# Substitutions in a nanobody modelled against a HicB family protein

The target was a HicB family protein from Stenomitos frigidus.

Target sequence: MDLTIELEQEEDGRWLAEVVDLPGVLVYGQSREDAVVRVKALALRVLADRLEQGESVAEFDHVAFLAA

Starting nanobody, numbered sequentially along the chain: QVQLVESGGGVVQPGRSLRLSCAASGSISILLGLGWYRQAPGKQRELVASIDILLPRINYADSVKGRFTISRDNSKNTMYLQMNSLKPEDTAVYYCYAEALVKDSGGDYSYYEYWGQGTQVTVSS

Computed backbone of the complex, before any changes:
Amino acid sequence: MDLTIELEQEEDGRWLAEVVDLPGVLVYGQSREDAVVRVKALALRVLADRLEQGESVAEFDHVAFLAA
Amino acid sequence: QVQLVESGGGVVQPGRSLRLSCAASGSISILLGLGWYRQAPGKQRELVASIDILLPRINYADSVKGRFTISRDNSKNTMYLQMNSLKPEDTAVYYCYAEALVKDSGGDYSYYEYWGQGTQVTVSS
């Protein structure tokens, strides 16, 4: 499973990071690097929740984060 | 629905202490962060203290380091801000803040930011 991270700096200076392949997986960070680490952590928690709920896991043989 | 309710504000003399509480109700699927912000008249809202749940760490604004302590009690779903050695410059409306994912009935997540109504803290002689 390849997960694409998109980044945008907001007007207030915060960085928004989103994993576009996972609906709703986005966070803010105080820096670009902070937002990336936070969104990766969140994405892994969401994937773990999906596995715990019995969703298909065929794509979970590997997980890779890709820059947009 | 997630709701945040602050309490514990008031008027105190300089050098005294207050403890703010923020009670949360409702369902959260993944808690991401908690914090306290404040806004003085004519100024922008500023971060006071925060807890990052994803990357366990606590942050404080430089102006409050050593005087304020953020904490949480998971059993009561409550966050606290202990404010010691209060100064007139700490006068502001204090807001509790949470960011979270909430899972809908279809299994999809949505990102939300939650704010309390605010509680007034006034430090004056």

Nothing was tested at the bench, so all structures and effects on binding below are computed predictions.

## The binder's loops along the target helix

Round 1 combined L54→K in CDR2 with Y109→F in CDR3. Binder L54 had rested against R38, L42 and R45 of the target helix, while Y109 had touched target V46 and hydrogen-bonded to D49. The modelled interface deteriorated sharply, and the variant could not be placed reliably. Lysine brought a positive charge near target arginines, and phenylalanine lacked tyrosine's hydroxyl; either could have been responsible.

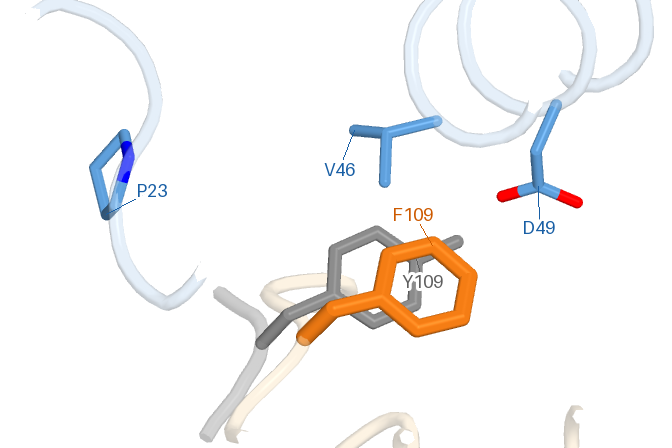
Y109→F is shown with target P23, V46 and D49, with the old side chain in gray, the new one in orange and target residues in blue. Only one of the repeated predictions is pictured each time, with dashes for its possible hydrogen bonds; a bond that most other predictions lack is treated as absent in the text.

Round 2 paired L32→R in CDR1 with L54→F. Binder L32 had touched target L42 and made a backbone hydrogen bond to R38, beside the patch covered by L54. A large deterioration followed, leaving the modelled arrangement uncertain. Repulsion from target R38 or crowding by the ring might explain it.

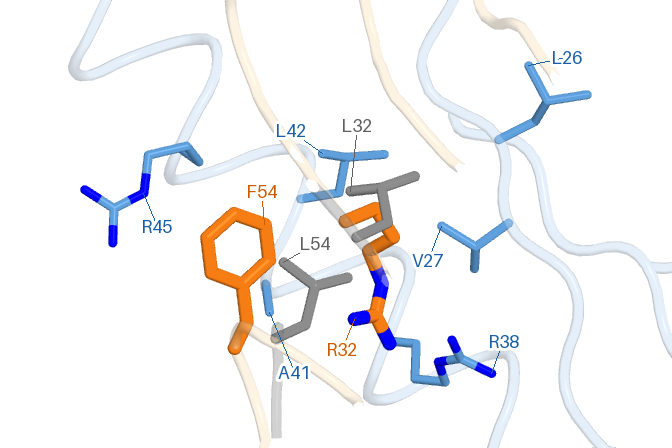
L54→F and L32→R are shown with target L26, V27, R38, A41, L42 and R45.

Round 3 introduced I53→S in CDR2 and L101→N in CDR3, where the old residues had grazed target R45 and leaned on target L42, respectively. The modelled interface held about level, so the starting design remained the template for further substitutions. S53 made a backbone hydrogen bond to R45, and N101 kept the L42 contact while bonding to the target's G24 backbone. The new bonds may have offset the loss of greasy surface.

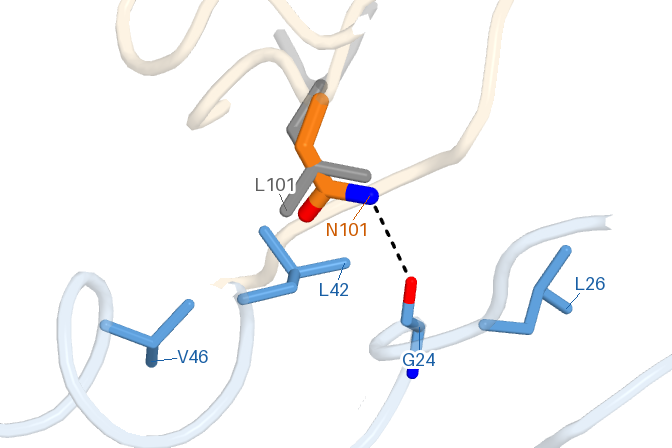
L101→N is shown with target G24, L26, L42 and V46.

Round 4 tested I30→F in CDR1 and E113→Y in CDR3. Binder I30 had lain against target L42 and R45, and E113 had formed a salt bridge with target R14. There was no appreciable change in the modelled interface, and neither substitution was kept. F30 touched R45 and D49, while Y113 hydrogen-bonded to R14 and met target Y28, apparently an even trade.

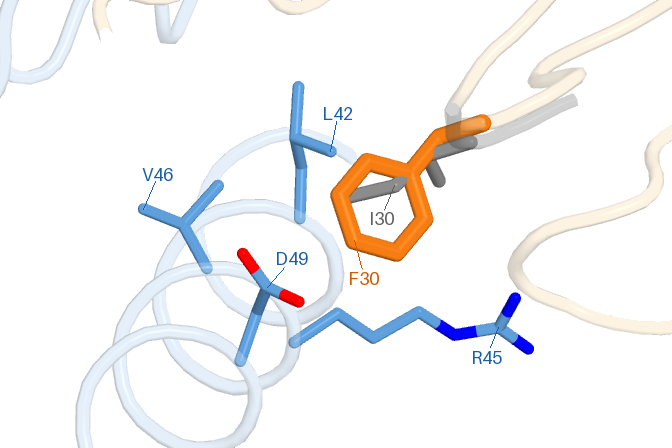
I30→F is shown with target L42, R45, V46 and D49.

In round 5, L32→R was coupled with Y109→V, replacing residues that had contacted target R38 and L42, and target V46 and D49, respectively. The modelled interface deteriorated severely, with no dependable placement of the binder. Arginine may have been repelled by R38, and valine offered neither tyrosine's reach nor its hydroxyl, but the two effects could not be separated.

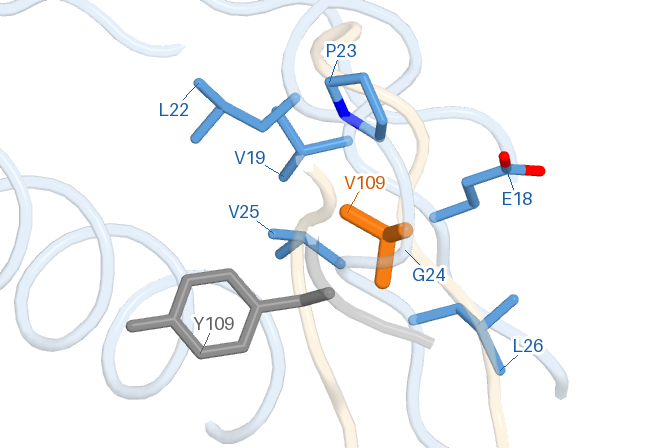
Y109→V, laid onto the earlier design's pose, is shown with target E18, V19, L22, P23, G24, V25 and L26.

Round 6 made the single substitution K103→T in CDR3, where the lysine had formed a salt bridge with target D49. The modelled interface was essentially unchanged, and the template stayed. T103 found no lasting partner, although binder L32 gained contact with target V27 and binder D52 with R38. The bridge to D49 therefore seemed dispensable.

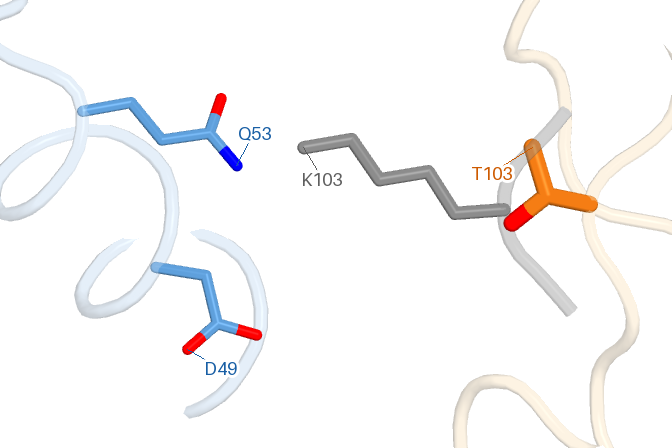
K103→T is shown with target D49 and Q53.

Round 7 examined L54→Y alone, at the leucine that spanned target R38, L42 and R45. This produced a deterioration of the modelled interface, and the binder's position became uncertain. Together with the lysine and phenylalanine variants, it suggested that the site suited a moderately sized aliphatic side chain, able to fit between the arginine stems.

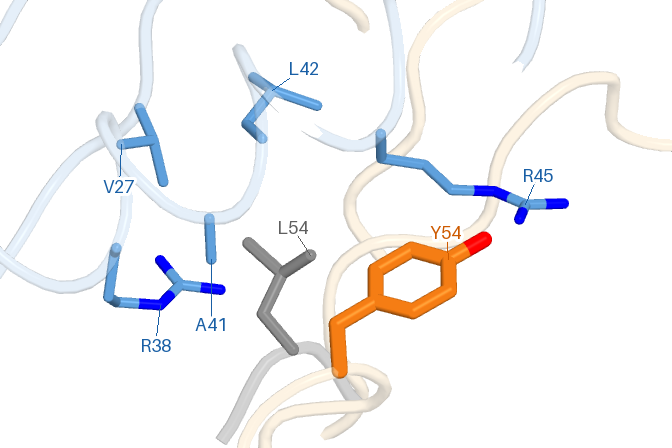
L54→Y is shown with target V27, R38, A41, L42 and R45.

## CDR3 and neighbouring loops at the helix and strand

Round 8 brought together K103→R and Y111→S in CDR3. Binder K103 had paired with target D49, and Y111 had lain on target L26 and Y28. The modelled interface improved, and this variant became the template. R103 touched target Q53 and formed a salt bridge with E55, despite lying near the positive R50, while S111 made no persistent contact. Binder Y109 gained contact with R50, but binder E99 and L32 lost their bonds to target R38, and I30 left L42. Arginine's reach to E55 was a plausible source of the gain, although the serine could have contributed.

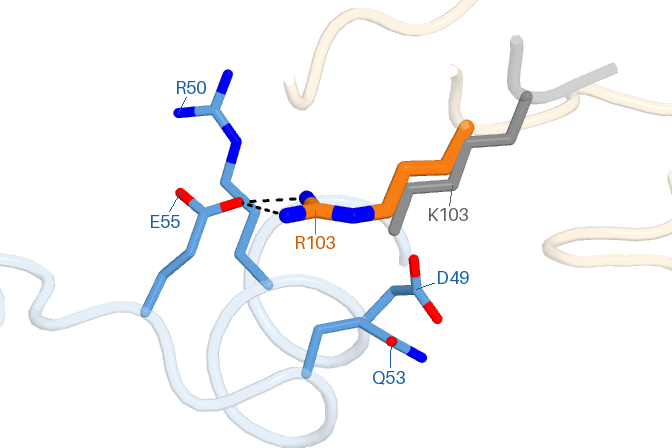
K103→R is shown with target D49, R50, Q53 and E55.

Round 9 applied L31→N in CDR1 and R103→G. Binder L31 had only brushed target R45, whereas R103 had engaged Q53 and E55. The modelled interface deteriorated. Neither new residue held on to the target, and the binder shifted: its I30 left the helix, and its framework residues Y37 and L47 met target Q30. Losing the E55 bridge may have allowed the movement.

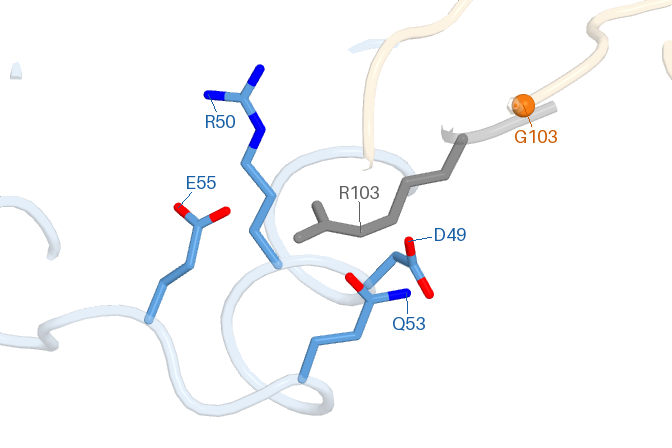
R103→G is shown with target D49, R50, Q53 and E55.

Round 10 joined L32→M with D52→N in CDR2, where the leucine had touched target L42 and the aspartate had formed a salt bridge with target R38. The result was a deterioration in the modelled interface. M32 still reached L42, but N52 disengaged, and binder I53 and L54 lost contacts with target R45. Removing the negative charge opposite R38 was the likelier cause, though it was not tested alone.

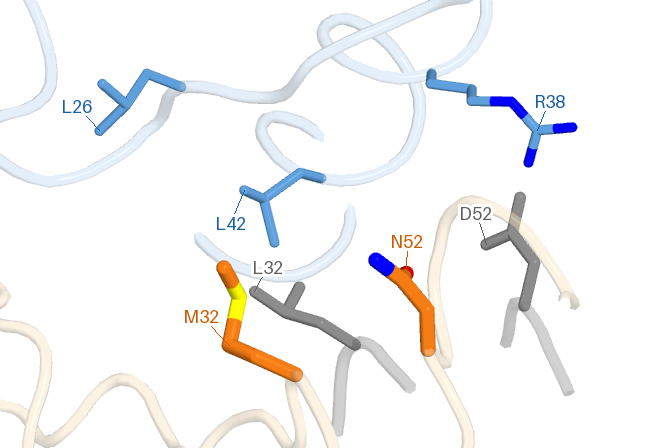
L32→M and D52→N are shown with target L26, R38 and L42.

Round 11 replaced two binder arginines, through R57→Y in CDR2 and R103→L. They had formed salt bridges with target D34 and E55, respectively. The modelled interface deteriorated markedly. Y57 managed a hydrogen bond to D34, but L103 had no stable partner. The variant had thus given up charge pairing at both ends of the site, which probably accounted for the loss.

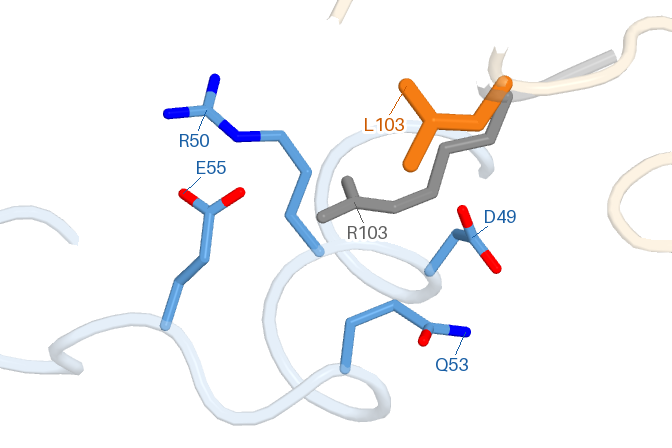
R103→L is shown with target D49, R50, Q53 and E55.

Round 12 shortened two CDR3 side chains with L101→G and Y109→V. Binder L101 had touched target L42, and Y109 had covered V46, D49 and R50, with a hydrogen bond to D49. Deterioration was steep, and no trustworthy model of the complex emerged. The smaller residues presumably left the helix poorly covered, and glycine may also have loosened the loop.

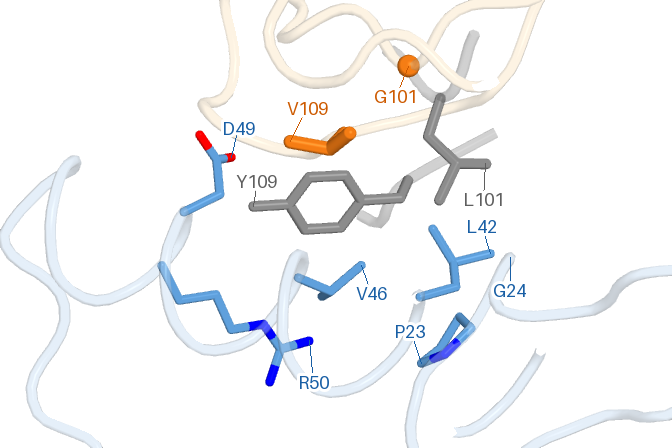
Y109→V and L101→G, laid onto the earlier design's pose, are shown with target P23, G24, L42, V46, D49 and R50.

Round 13 combined L55→V in CDR2 with Y109→E. Binder L55 had sat against target V37 and R38, and Y109 against V46, D49 and R50. Overall, the modelled interface deteriorated. V55 kept only R38. E109 formed a salt bridge with R50, made a backbone hydrogen bond with target P23, and touched G24, V25 and V46. These gains apparently did not repay the contacts lost with V37 and D49, or that between binder R103 and target Q53.

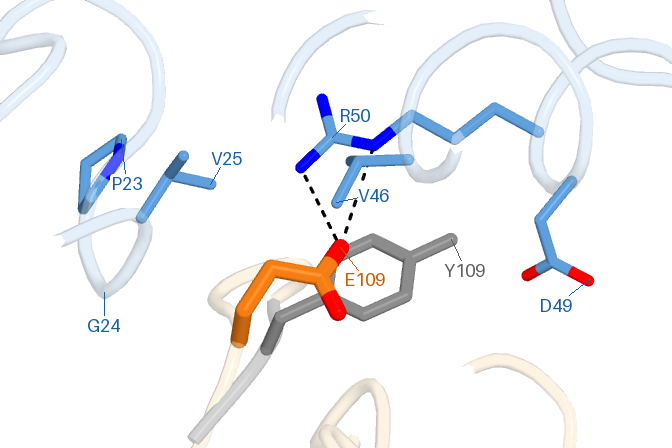
Y109→E is shown with target P23, G24, V25, V46, D49 and R50.

## The strand edge and the surface around target L42

Round 14 introduced I53→N and S111→R. In the template, binder I53 had a backbone hydrogen bond to target R45, and S111 had no regular partner. An improvement in the modelled interface made this variant the new template. N53 preserved the R45 bond, while R111 hydrogen-bonded to the backbone of target G24 and L26. Arginine's long, donor-rich side chain suits an exposed strand edge and probably helped, although the substitutions were not separated.

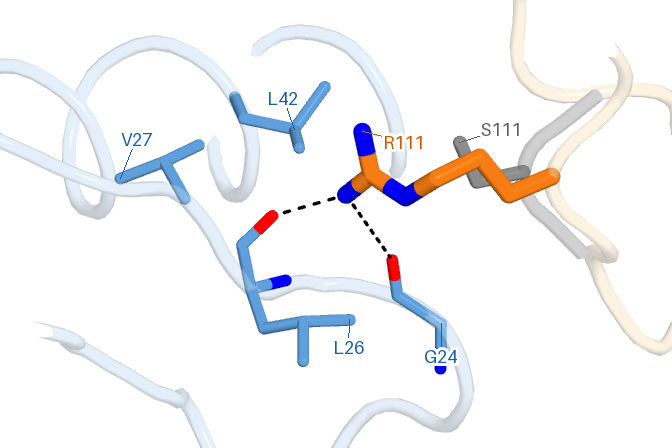
S111→R is shown with target G24, L26, V27 and L42.

Round 15 tested L32→D with R111→Y. Binder L32 had touched target L42, and R111 had bonded to the backbone of G24 and L26. Here the modelled interface deteriorated. D32 remained against L42, and Y111 rested on L26 without the backbone bonds. Either their loss or the cost of placing a charge against a leucine could explain the result.

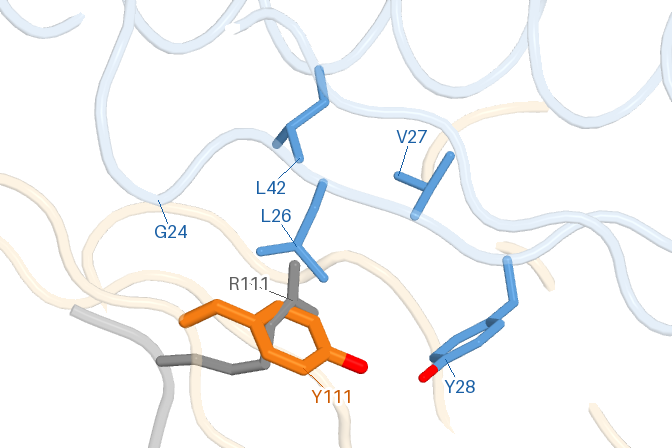
R111→Y is shown with target G24, L26, V27, Y28 and L42.

Round 16 paired L101→R with Y109→H. Binder L101 had lain between target G24 and L42, and Y109 still covered V46, D49 and R50. The modelled interface deteriorated greatly, and the binder could not be positioned with confidence. A bulky cation may have fitted poorly beside L42, and histidine may have been too short to replace tyrosine.

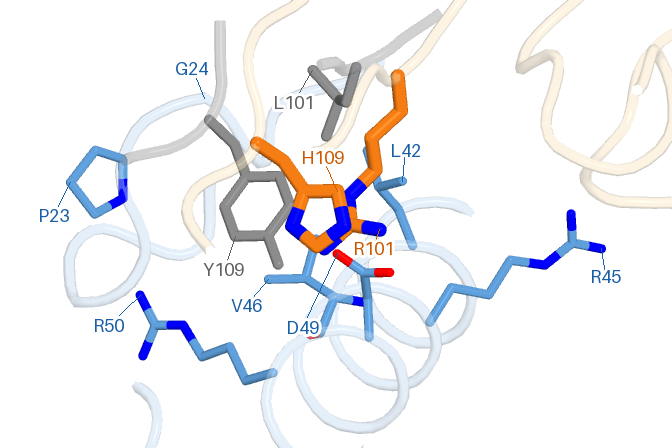
Y109→H and L101→R, laid onto the earlier design's pose, are shown with target P23, G24, L42, R45, V46, D49 and R50.

Round 17 made P56→N in CDR2 and L101→M. Binder P56 had no sustained contact with the target, while L101 had touched G24 and L42. The modelled interface improved, and both substitutions entered the template. N56 stayed clear of the target, and M101 kept the leucine's partners. Elsewhere, binder L54 gained a backbone hydrogen bond to target R45, and R103 no longer lay close to target R50. Removing proline may have relaxed CDR2, or flexible methionine may have fitted better; the contacts did not distinguish these explanations.

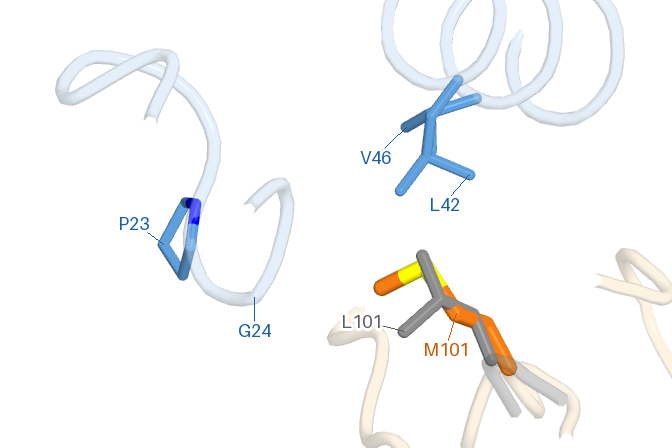
L101→M is shown with target P23, G24, L42 and V46.

Round 18 changed only L32→I, at the residue facing target L42. This improved the modelled interface, and the isoleucine was carried forward. I32 touched the same partner, while binder I30 gained contact with target D49. Branching nearer the backbone may have seated CDR1 better, though the contacts offered little direct explanation.

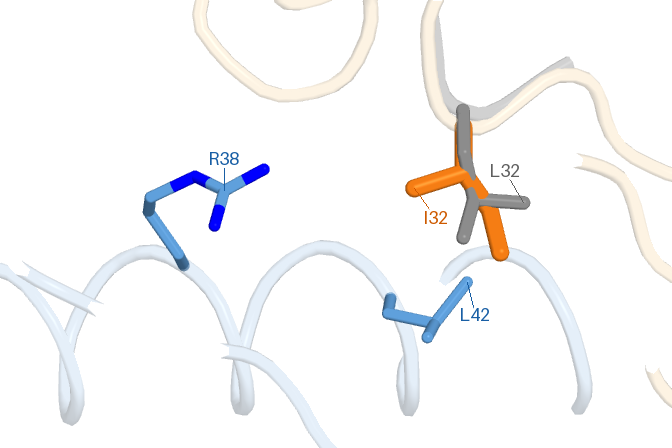
L32→I is shown with target R38 and L42.

## CDR3 at the end of the helix

Round 19 tested R103→M alone, replacing the residue that touched target Q53 and paired with E55. The modelled interface deteriorated heavily, no reliable arrangement was found, and the template was retained. Methionine offered length without charge, which pointed to the importance of the E55 bridge. Since threonine had been tolerated in the starting design, this dependence appeared to have arisen with the contacts established from round 8 onward.

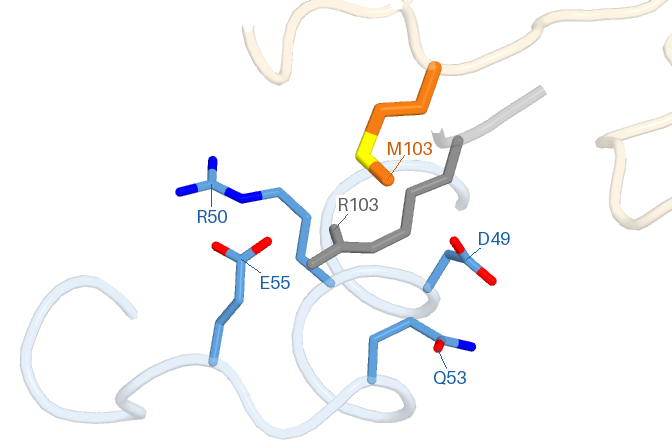
R103→M, laid onto the earlier design's pose, is shown with target D49, R50, Q53 and E55.

## What the predictions favored

The best design came from round 18 and carried L32→I, I53→N, P56→N, L101→M, K103→R and Y111→R. Its modelled interface was confidently predicted and much improved over the start.

Final sequence: QVQLVESGGGVVQPGRSLRLSCAASGSISILIGLGWYRQAPGKQRELVASIDNLLNRINYADSVKGRFTISRDNSKNTMYLQMNSLKPEDTAVYYCYAEAMVRDSGGDYSRYEYWGQGTQVTVSS

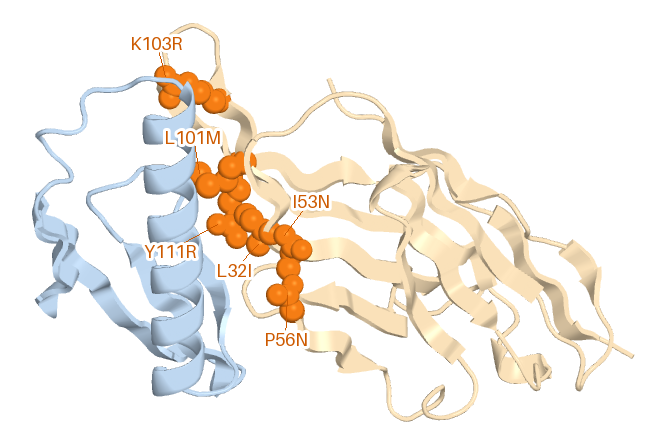
The whole final complex is shown with the target in pale blue, the binder in pale orange and the side chains that differ from the start as orange spheres.

The predictions favored nonpolar cover for the target helix around L42, supplied by binder I32, L54 and M101, with I30 near target V46 and L55 against V37. Around this core they favored complementary charges: binder D52 opposite target R38, R57 opposite D34, and R103 opposite E55. They also favored tyrosine at binder position 109, covering target V46 and R50 and bonding to D49, and arginine at 111, bonding to the backbone of target G24 and L26.

The changes to avoid were aromatic rings or lysine at binder position 54, charged residues at 32, glycine or arginine at 101, removal of the charge at 52, 57 or the established R103, and replacement of Y109. Single substitutions supported the predicted preferences at positions 32 (isoleucine over leucine), 54 and 103 most directly; the rest came from paired substitutions or modelled contacts and were less certain.